Q: The target is a bacterial restriction endonuclease.

Target sequence: MSMKLAYTYEDHHSAGAEWDRRDLKEWLTDVFEAPAVKIAPRCTPDVRKHVETEFLKEGWALNVNLDQAHGLSVFAMQDDLAFQLQTGNMSRAPYDLLKLQYLFQSQKIEAAGIALPTREAAKIIGDNIANAERVIKELELFDRVITVPILVVAFE

Starting minibinder sequence: MTLDRLGEMFEKRLNQIVAENKGDEEGSERKYAVLLRKYFRAFPKLMRGELGENDDDKVNLDSDTDDD

Co-folded model of the target and the binder:
């Protein structure tokens, strides 16, 4: 199954507008419309390599270490945006949300994005893989706790 | 307490919830919500320096209740 963007964006705290005014939302959509990338068991390295390549080409800094004392790092940053790619265990997704919130409260970012597979794509990739539908539900439940604008990107 | 240690505690508890609640999706979701609330409370304390190296016992992710 070739990787494509699922049509289920979630604008947590109006994040879509923040990406639009920086002219990056259409580019971000194109990153996840990647027919050469296959969604299959253990495809995480292929997905990660593709996304890293596209973000680097667009001028993002990759694998940014923001707090040496706590070992805090994020997948990519550009200007006042941070982006996290989560194709691993579901237990890691809450940490991703907390990292983005911390950066926001520390005034290092004004908005963020997180990419995850859909629930069905996550089942193909492996056991207990994080998925976008779960993250969307968690953001709704913790709307007052996670206040950073986050664009949730679901791919399949 | 470190970010890695807190993360390990979270993952361990999550795995327990999944294993002990096979076939009970409503029970699993309720316990997960409690776990998330505790984790979301502990993380900011750690980042503010309110949880030191010897404070692992001040975070209880194992109970099914939100202990205030």
């Amino acid at each position: 199954m070739s990787m494509k963007l699922a049509y289920t964006y979630e604008d947590h705290h109006s994040a879509g507008a923040e990406w639009d005014r920086r002219d990056l939302k259409e580019w971000l959509t194109d990153v996840f419309e990647a027919p050469a990338v296959k969604i299959a068991p253990r495809c995480t390295p292929d997905v990660r390599k593709h996304v890293e390549t596209e973000f680097l080409k667009e001028g993002w800094a990759l694998n940014v270490n923001l707090d040496q004392a706590h070992g805090l790092s994020v997948f990519a940053m550009q200007d006042d945006l941070a982006f996290q790619l989560q194709t691993g265990n579901m237990s890691r997704a809450p940490y991703d949300l907390l990292k983005l919130q911390y950066l926001f409260q520390s005034q290092k970012i004004e908005a963020a994005g997180i990419a995850l597979p859909t629930r069905e794509a996550a089942k193909i990739i492996g056991d207990n893989i994080a998925n976008a539908e779960r993250v969307i539900k968690e953001l709704e439940l913790f709307d007052r706790v996670i206040t950073v604008p986050i664009l949730v990107v679901a791919f399949e | 307490m470190t970010l890695d240690r807190l993360g390990e505690m979270f993952e361990k508890r999550l795995n327990q919830i999944v294993a002990e609640n096979k076939g009970d999706e409503e029970g699993s979701e309720r316990k997960y919500a409690v776990l998330l609330r505790k984790y979301f409370r502990a993380f900011p304390k750690l980042m503010r320096g309110e949880l030191g190296e010897n404070d692992d016992d001040k975070v209880n992710l194992d109970s099914d209740t939100d202990d205030d």

A: All the structures and outcomes discussed here are computed predictions, and none has been verified by measurement.

Q: Would E to Q at position 29 and F to Y at position 43, both in the binder's second helix, hurt how it sticks to the target?

A: Yes, they're predicted to hurt, so the starting design remains the incumbent. One removes a negative charge and the other adds a hydroxyl. Neither design can be placed reliably on the target, so contacts can't explain the loss.

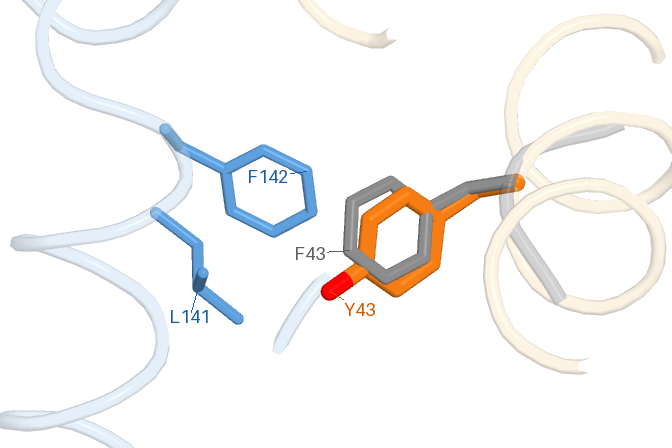
F to Y at position 43 near target L141 and F142, with the old binder laid onto the new pose, the old side chain gray, the new one orange and target residues blue. In every panel, a dashed line is a polar contact in that particular model; some don't hold up in repeat predictions, and the text doesn't count them.

Q: Does L to F at position 36, in the same helix, weaken binding?

A: Yes, in the prediction it does. A rigid ring may fit less well than leucine, but without a dependable pose that is a guess.

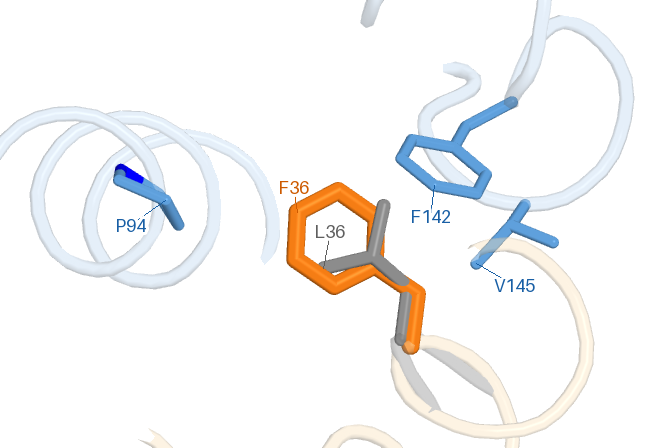
L to F at position 36, binders overlaid, with target P94, F142 and V145.

Q: Is L to V at position 3, in the first helix, with Y to Q at position 39, in the second, harmful or helpful to the complex?

A: Harmful, as modelled. Both mutations give up hydrophobic surface, which may matter, though the binder's placement is still uncertain.

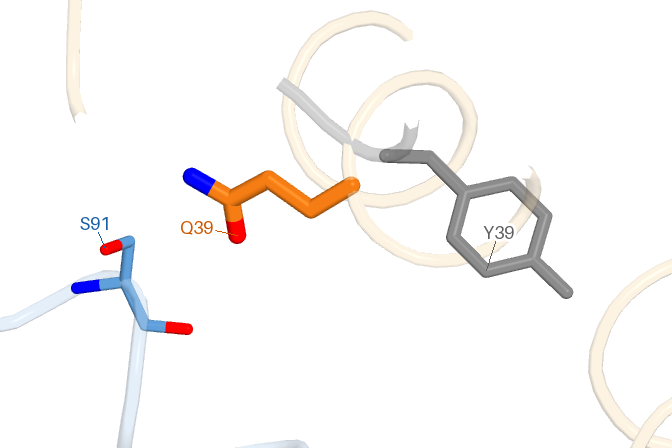
Y to Q at position 39, binders overlaid, with target S91.

Q: Is Y to E at position 32, in the second helix, likely to make the binder stickier?

A: No, it's predicted to be less sticky. An aromatic ring gives way to a negative charge, with no trustworthy contacts to show why that costs binding.

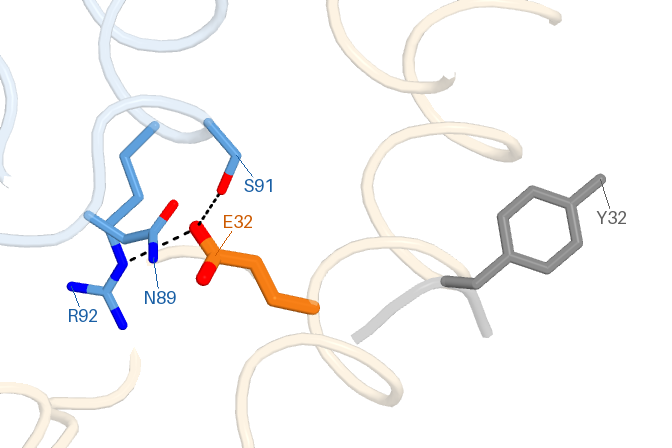
Y to E at position 32, binders overlaid, with target N89, S91 and R92.

Q: Verdict on R to I at position 37 with F to Y at position 43, both in the second helix?

A: Detrimental in the prediction, and the pose stays unresolved. Both variants carrying Y43 lose, but each has another mutation that could be responsible.

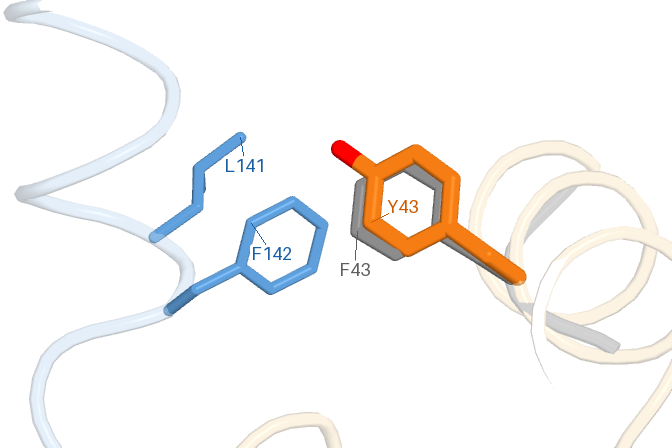
F to Y at position 43, binders overlaid, with target L141 and F142.

Q: Say what Y to L at position 32 and F to V at position 40 do to the interaction.

A: They're expected to loosen it. The second helix trades two rings for smaller aliphatic side chains. Poorer packing is plausible, but there is no firm pose to check.

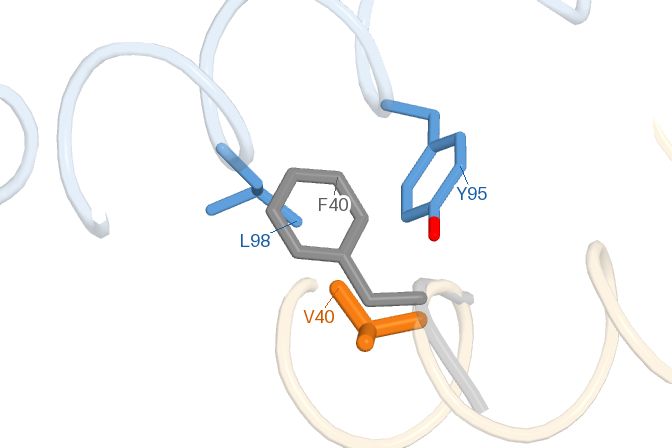
F to V at position 40, binders overlaid, with target Y95 and L98.

Q: Would Y to F at position 39 hurt how the binder sticks?

A: Yes, it's predicted to hurt. Only the hydroxyl goes, which suggests it contributes something, though the uncertain placement hides what.

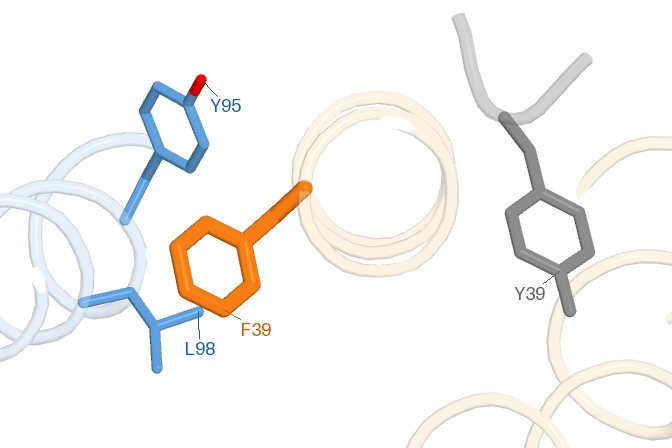
Y to F at position 39, binders overlaid, with target Y95 and L98.

Q: Do Y to V at position 32 and L to Y at position 46, both in the second helix, weaken binding?

A: Yes, as computed they do, again without reliable contacts to explain it. The starting design is still the incumbent.

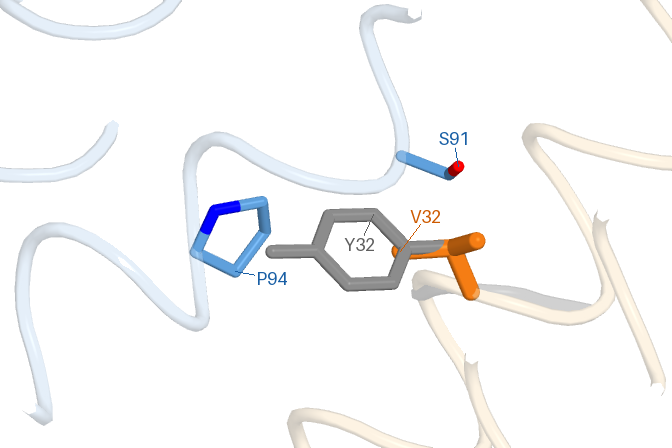
Y to V at position 32, binders overlaid, with target S91 and P94.

Q: Is L to F at position 14, in the first helix, with P to E at position 44, in the second, harmful or helpful?

A: Helpful, by a large predicted margin, and this variant becomes the incumbent. The binder now takes a well-defined position, with its F14 against target M90 and S91 and its E44 against target V145.

Aromatic rings pack well on methionine, and replacing proline restores a backbone hydrogen-bond donor that may steady the second helix. Either or both could account for the gain.

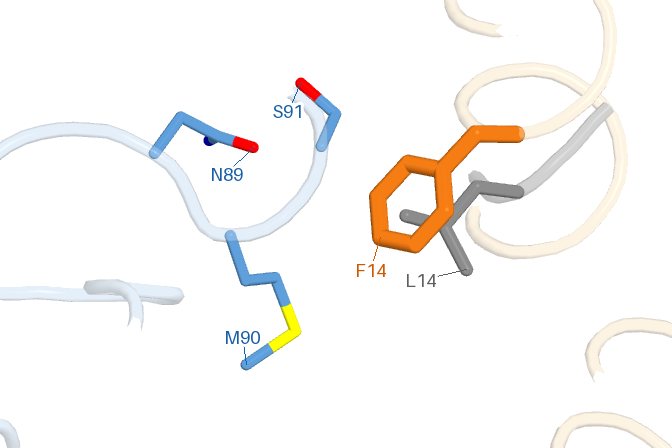
L to F at position 14, with target N89, M90 and S91.

Q: Are F to I at position 14 and E to L at position 44 likely to make that incumbent stickier?

A: No, the prediction is far less sticky. The incumbent's packing on target M90, S91 and V145 gives way to an uncertain pose. Apparently it isn't enough to have just any hydrophobic residue at 14 and anything but proline at 44.

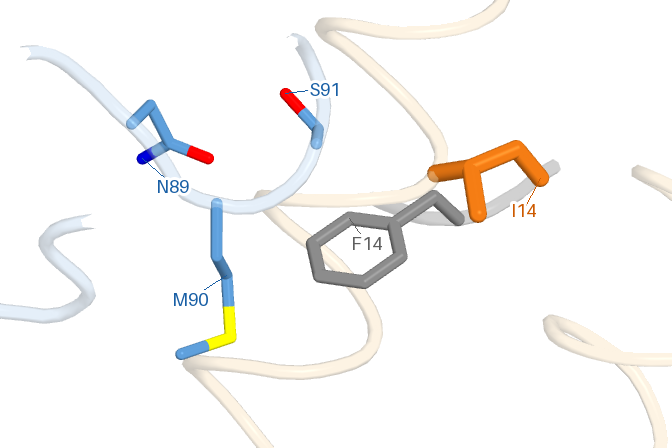
F to I at position 14, laid onto the incumbent's pose, with target N89, M90 and S91.

Q: Verdict on L to V at position 3 by itself?

A: Strongly detrimental, as modelled. Binder L3 nestles against Y95, L98 and Y102 along a target helix, and with valine the binder has no settled position. Valine is probably too short for that patch, and it also favors helices less than leucine does.

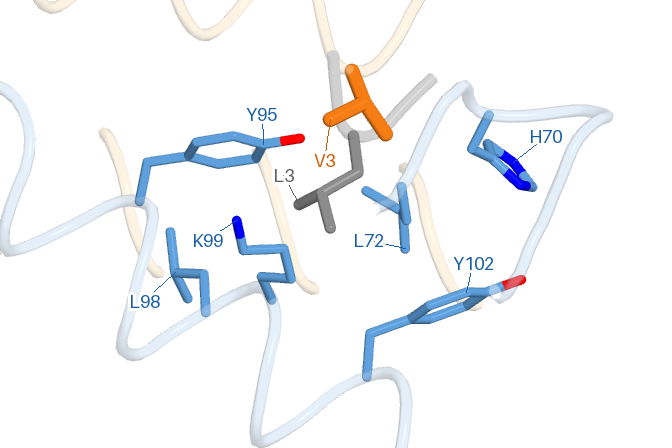
L to V at position 3, with target H70, L72, Y95, L98, K99 and Y102.

Q: Say what R to M at position 37 does to the interaction.

A: It's predicted to loosen it. Binder R37 lies against target F142, whereas methionine only grazes that ring. Arginine's length and flat, charged tip suit an aromatic face, which may be why a more hydrophobic residue does worse here.

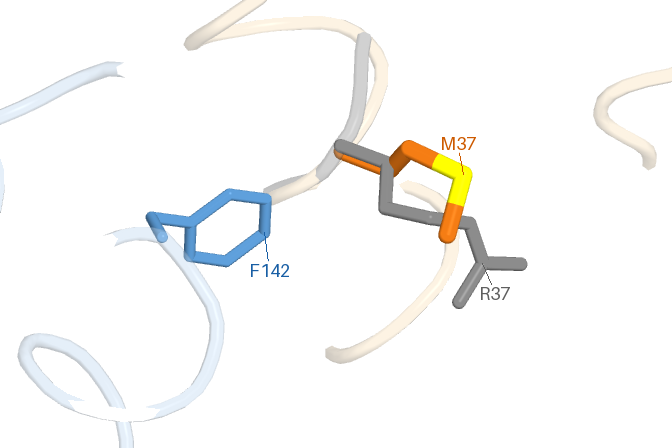
R to M at position 37, with target F142.

Q: Would E to V at position 29 and F to L at position 40 hurt how the binder sticks?

A: Yes, they're predicted to hurt badly. In the incumbent, E29 forms a salt bridge with target R134, and F40 sits among target L98, F142, V145 and I146. The variant can't be placed with confidence. Valine cannot pair with a charge and leucine may underfill the hydrophobic patch, but their shares of the loss can't be separated.

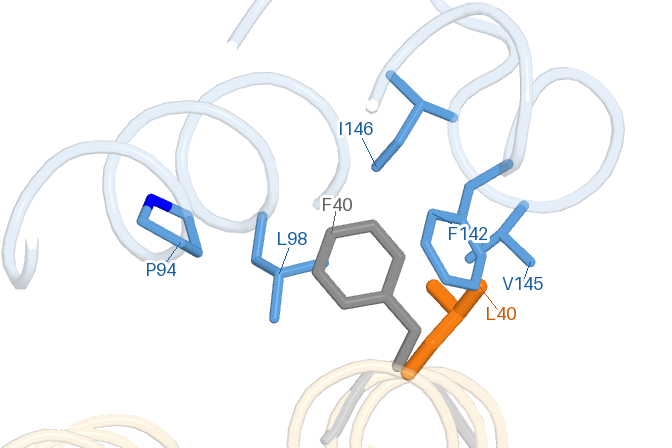
F to L at position 40, laid onto the incumbent's pose, with target P94, L98, F142, V145 and I146.

Q: Does D to Q at position 4, in the first helix, weaken binding?

A: No, it strengthens predicted binding, and Q4 joins F14 and E44 in the incumbent. Binder D4 touches target H70 and hydrogen-bonds to target Y95 and the backbone of G71. Glutamine keeps only the H70 contact, so the local contacts don't explain the gain.

Elsewhere, binder L3 now reaches target K99, and binder Y32 reaches target R134. Glutamine suits a helix better than aspartate and may let the binder settle more favorably.

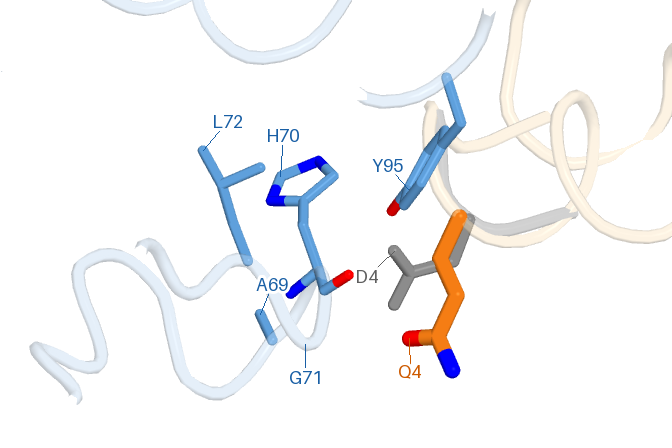
D to Q at position 4, with target A69, H70, G71, L72 and Y95.

Q: Is E to F at position 11, in the first helix, with Y to W at position 39 harmful or helpful?

A: Very harmful, by the prediction. Binder E11 rests on target S91, and binder Y39 on target P94 and L98. With both enlarged, the pose becomes unreliable. Crowding at either site could be the cause.

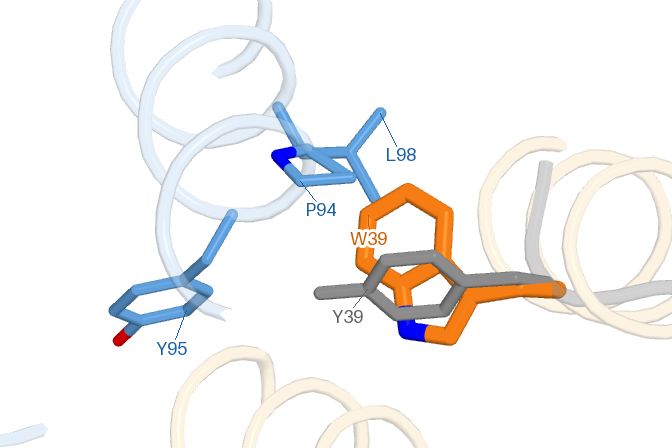
Y to W at position 39, laid onto the incumbent's pose, with target P94, Y95 and L98.

Q: Are S to F at position 28 and F to Y at position 40, both in the second helix, likely to make the binder stickier?

A: Yes, it's expected to be stickier, and both mutations pass into the incumbent. Binder S28 has no consistent partner, whereas F28 lies on target M90. Binder Y40 keeps the old ring's contacts with target L98, F142, V145 and I146, and adds packing and a hydrogen bond with target E138.

Binder Y32 meanwhile leaves target R134 and E138 for M90, giving up its own hydrogen bond to E138. Binder E11 gains a hydrogen bond to target S91, and binder F43 meets target V145. Better coverage of M90 and the new hydroxyl could both help, but neither mutation is tested alone.

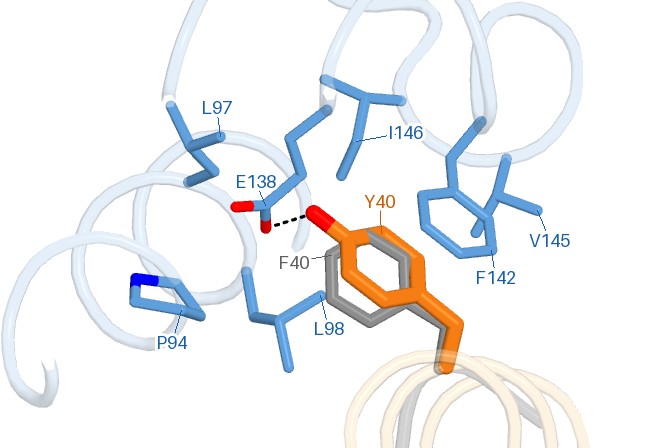
F to Y at position 40, with target P94, L97, L98, E138, F142, V145 and I146.

Q: Verdict on Y to W at position 39 by itself?

A: Strongly detrimental in the prediction, so the incumbent stands. Tryptophan keeps tyrosine's contacts with target P94 and L98 and adds Y95, while binder Q4 gains contact with target G71 and a backbone hydrogen bond with target H70.

However, binder E11 loses its hydrogen bond to target S91, binder Y32 leaves target M90, and binder L36 leaves target E138. The larger ring seems to shift the binder, gaining at one end of the interface at greater cost to the other.

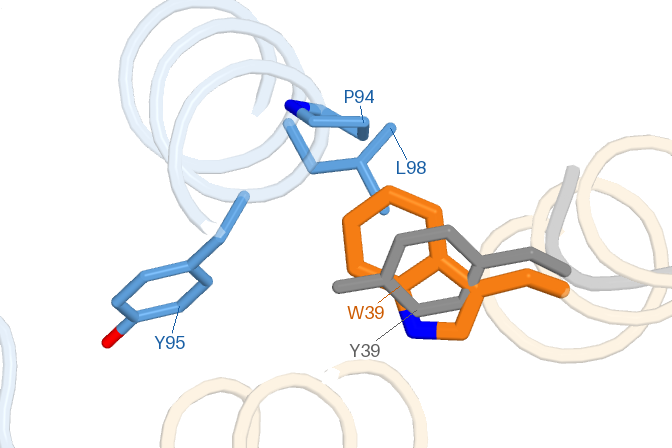
Y to W at position 39, with target P94, Y95 and L98.

Q: Which design ranks best overall?

A: The incumbent, which is predicted to bind far better than the start, with a confidently modelled interface. It carries D to Q at position 4, L to F at position 14, S to F at position 28, F to Y at position 40 and P to E at position 44.

Its sequence: MTLQRLGEMFEKRFNQIVAENKGDEEGFERKYAVLLRKYYRAFEKLMRGELGENDDDKVNLDSDTDDD

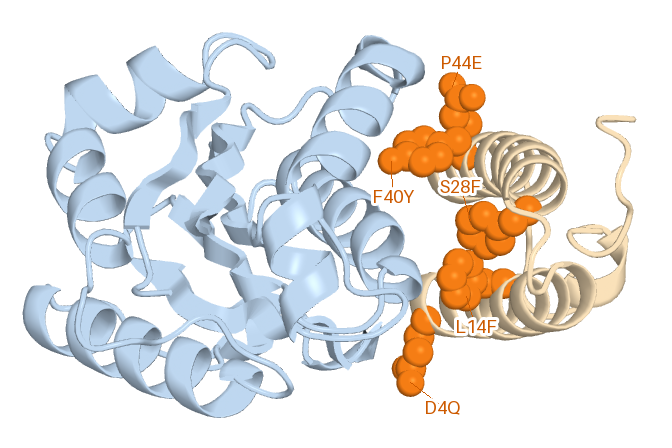
The whole final complex, with the target pale blue, the binder pale orange and side chains that differ from the start as orange spheres.

Q: What does this target want from a binder?

A: The predictions favor two helices covering a largely hydrophobic surface, formed by target residues from M90 to Q105 and from E138 to I146. Single mutations give the clearest preferences on the binder: leucine over valine at 3, glutamine over aspartate at 4, leucine over phenylalanine at 36, arginine over methionine at 37, and tyrosine over both phenylalanine and tryptophan at 39.

Paired mutations suggest, less certainly, aromatic rings at 14 and 28 around target M90, where binder Y32 also sits. They also point to tyrosine at 40 to fill the patch by target F142 and reach E138, glutamate at 29 opposite target R134, and glutamate at 44 beside target V145. Binder F10, E11, F43 and M47 complete the modelled interface.

The predictions argue against shrinking the hydrophobic anchors, putting a negative charge at 32 or adding bulk at 39, and possibly against proline at 44. They favor side chains that suit the fit of the whole binder, even over ones that make more contacts of their own.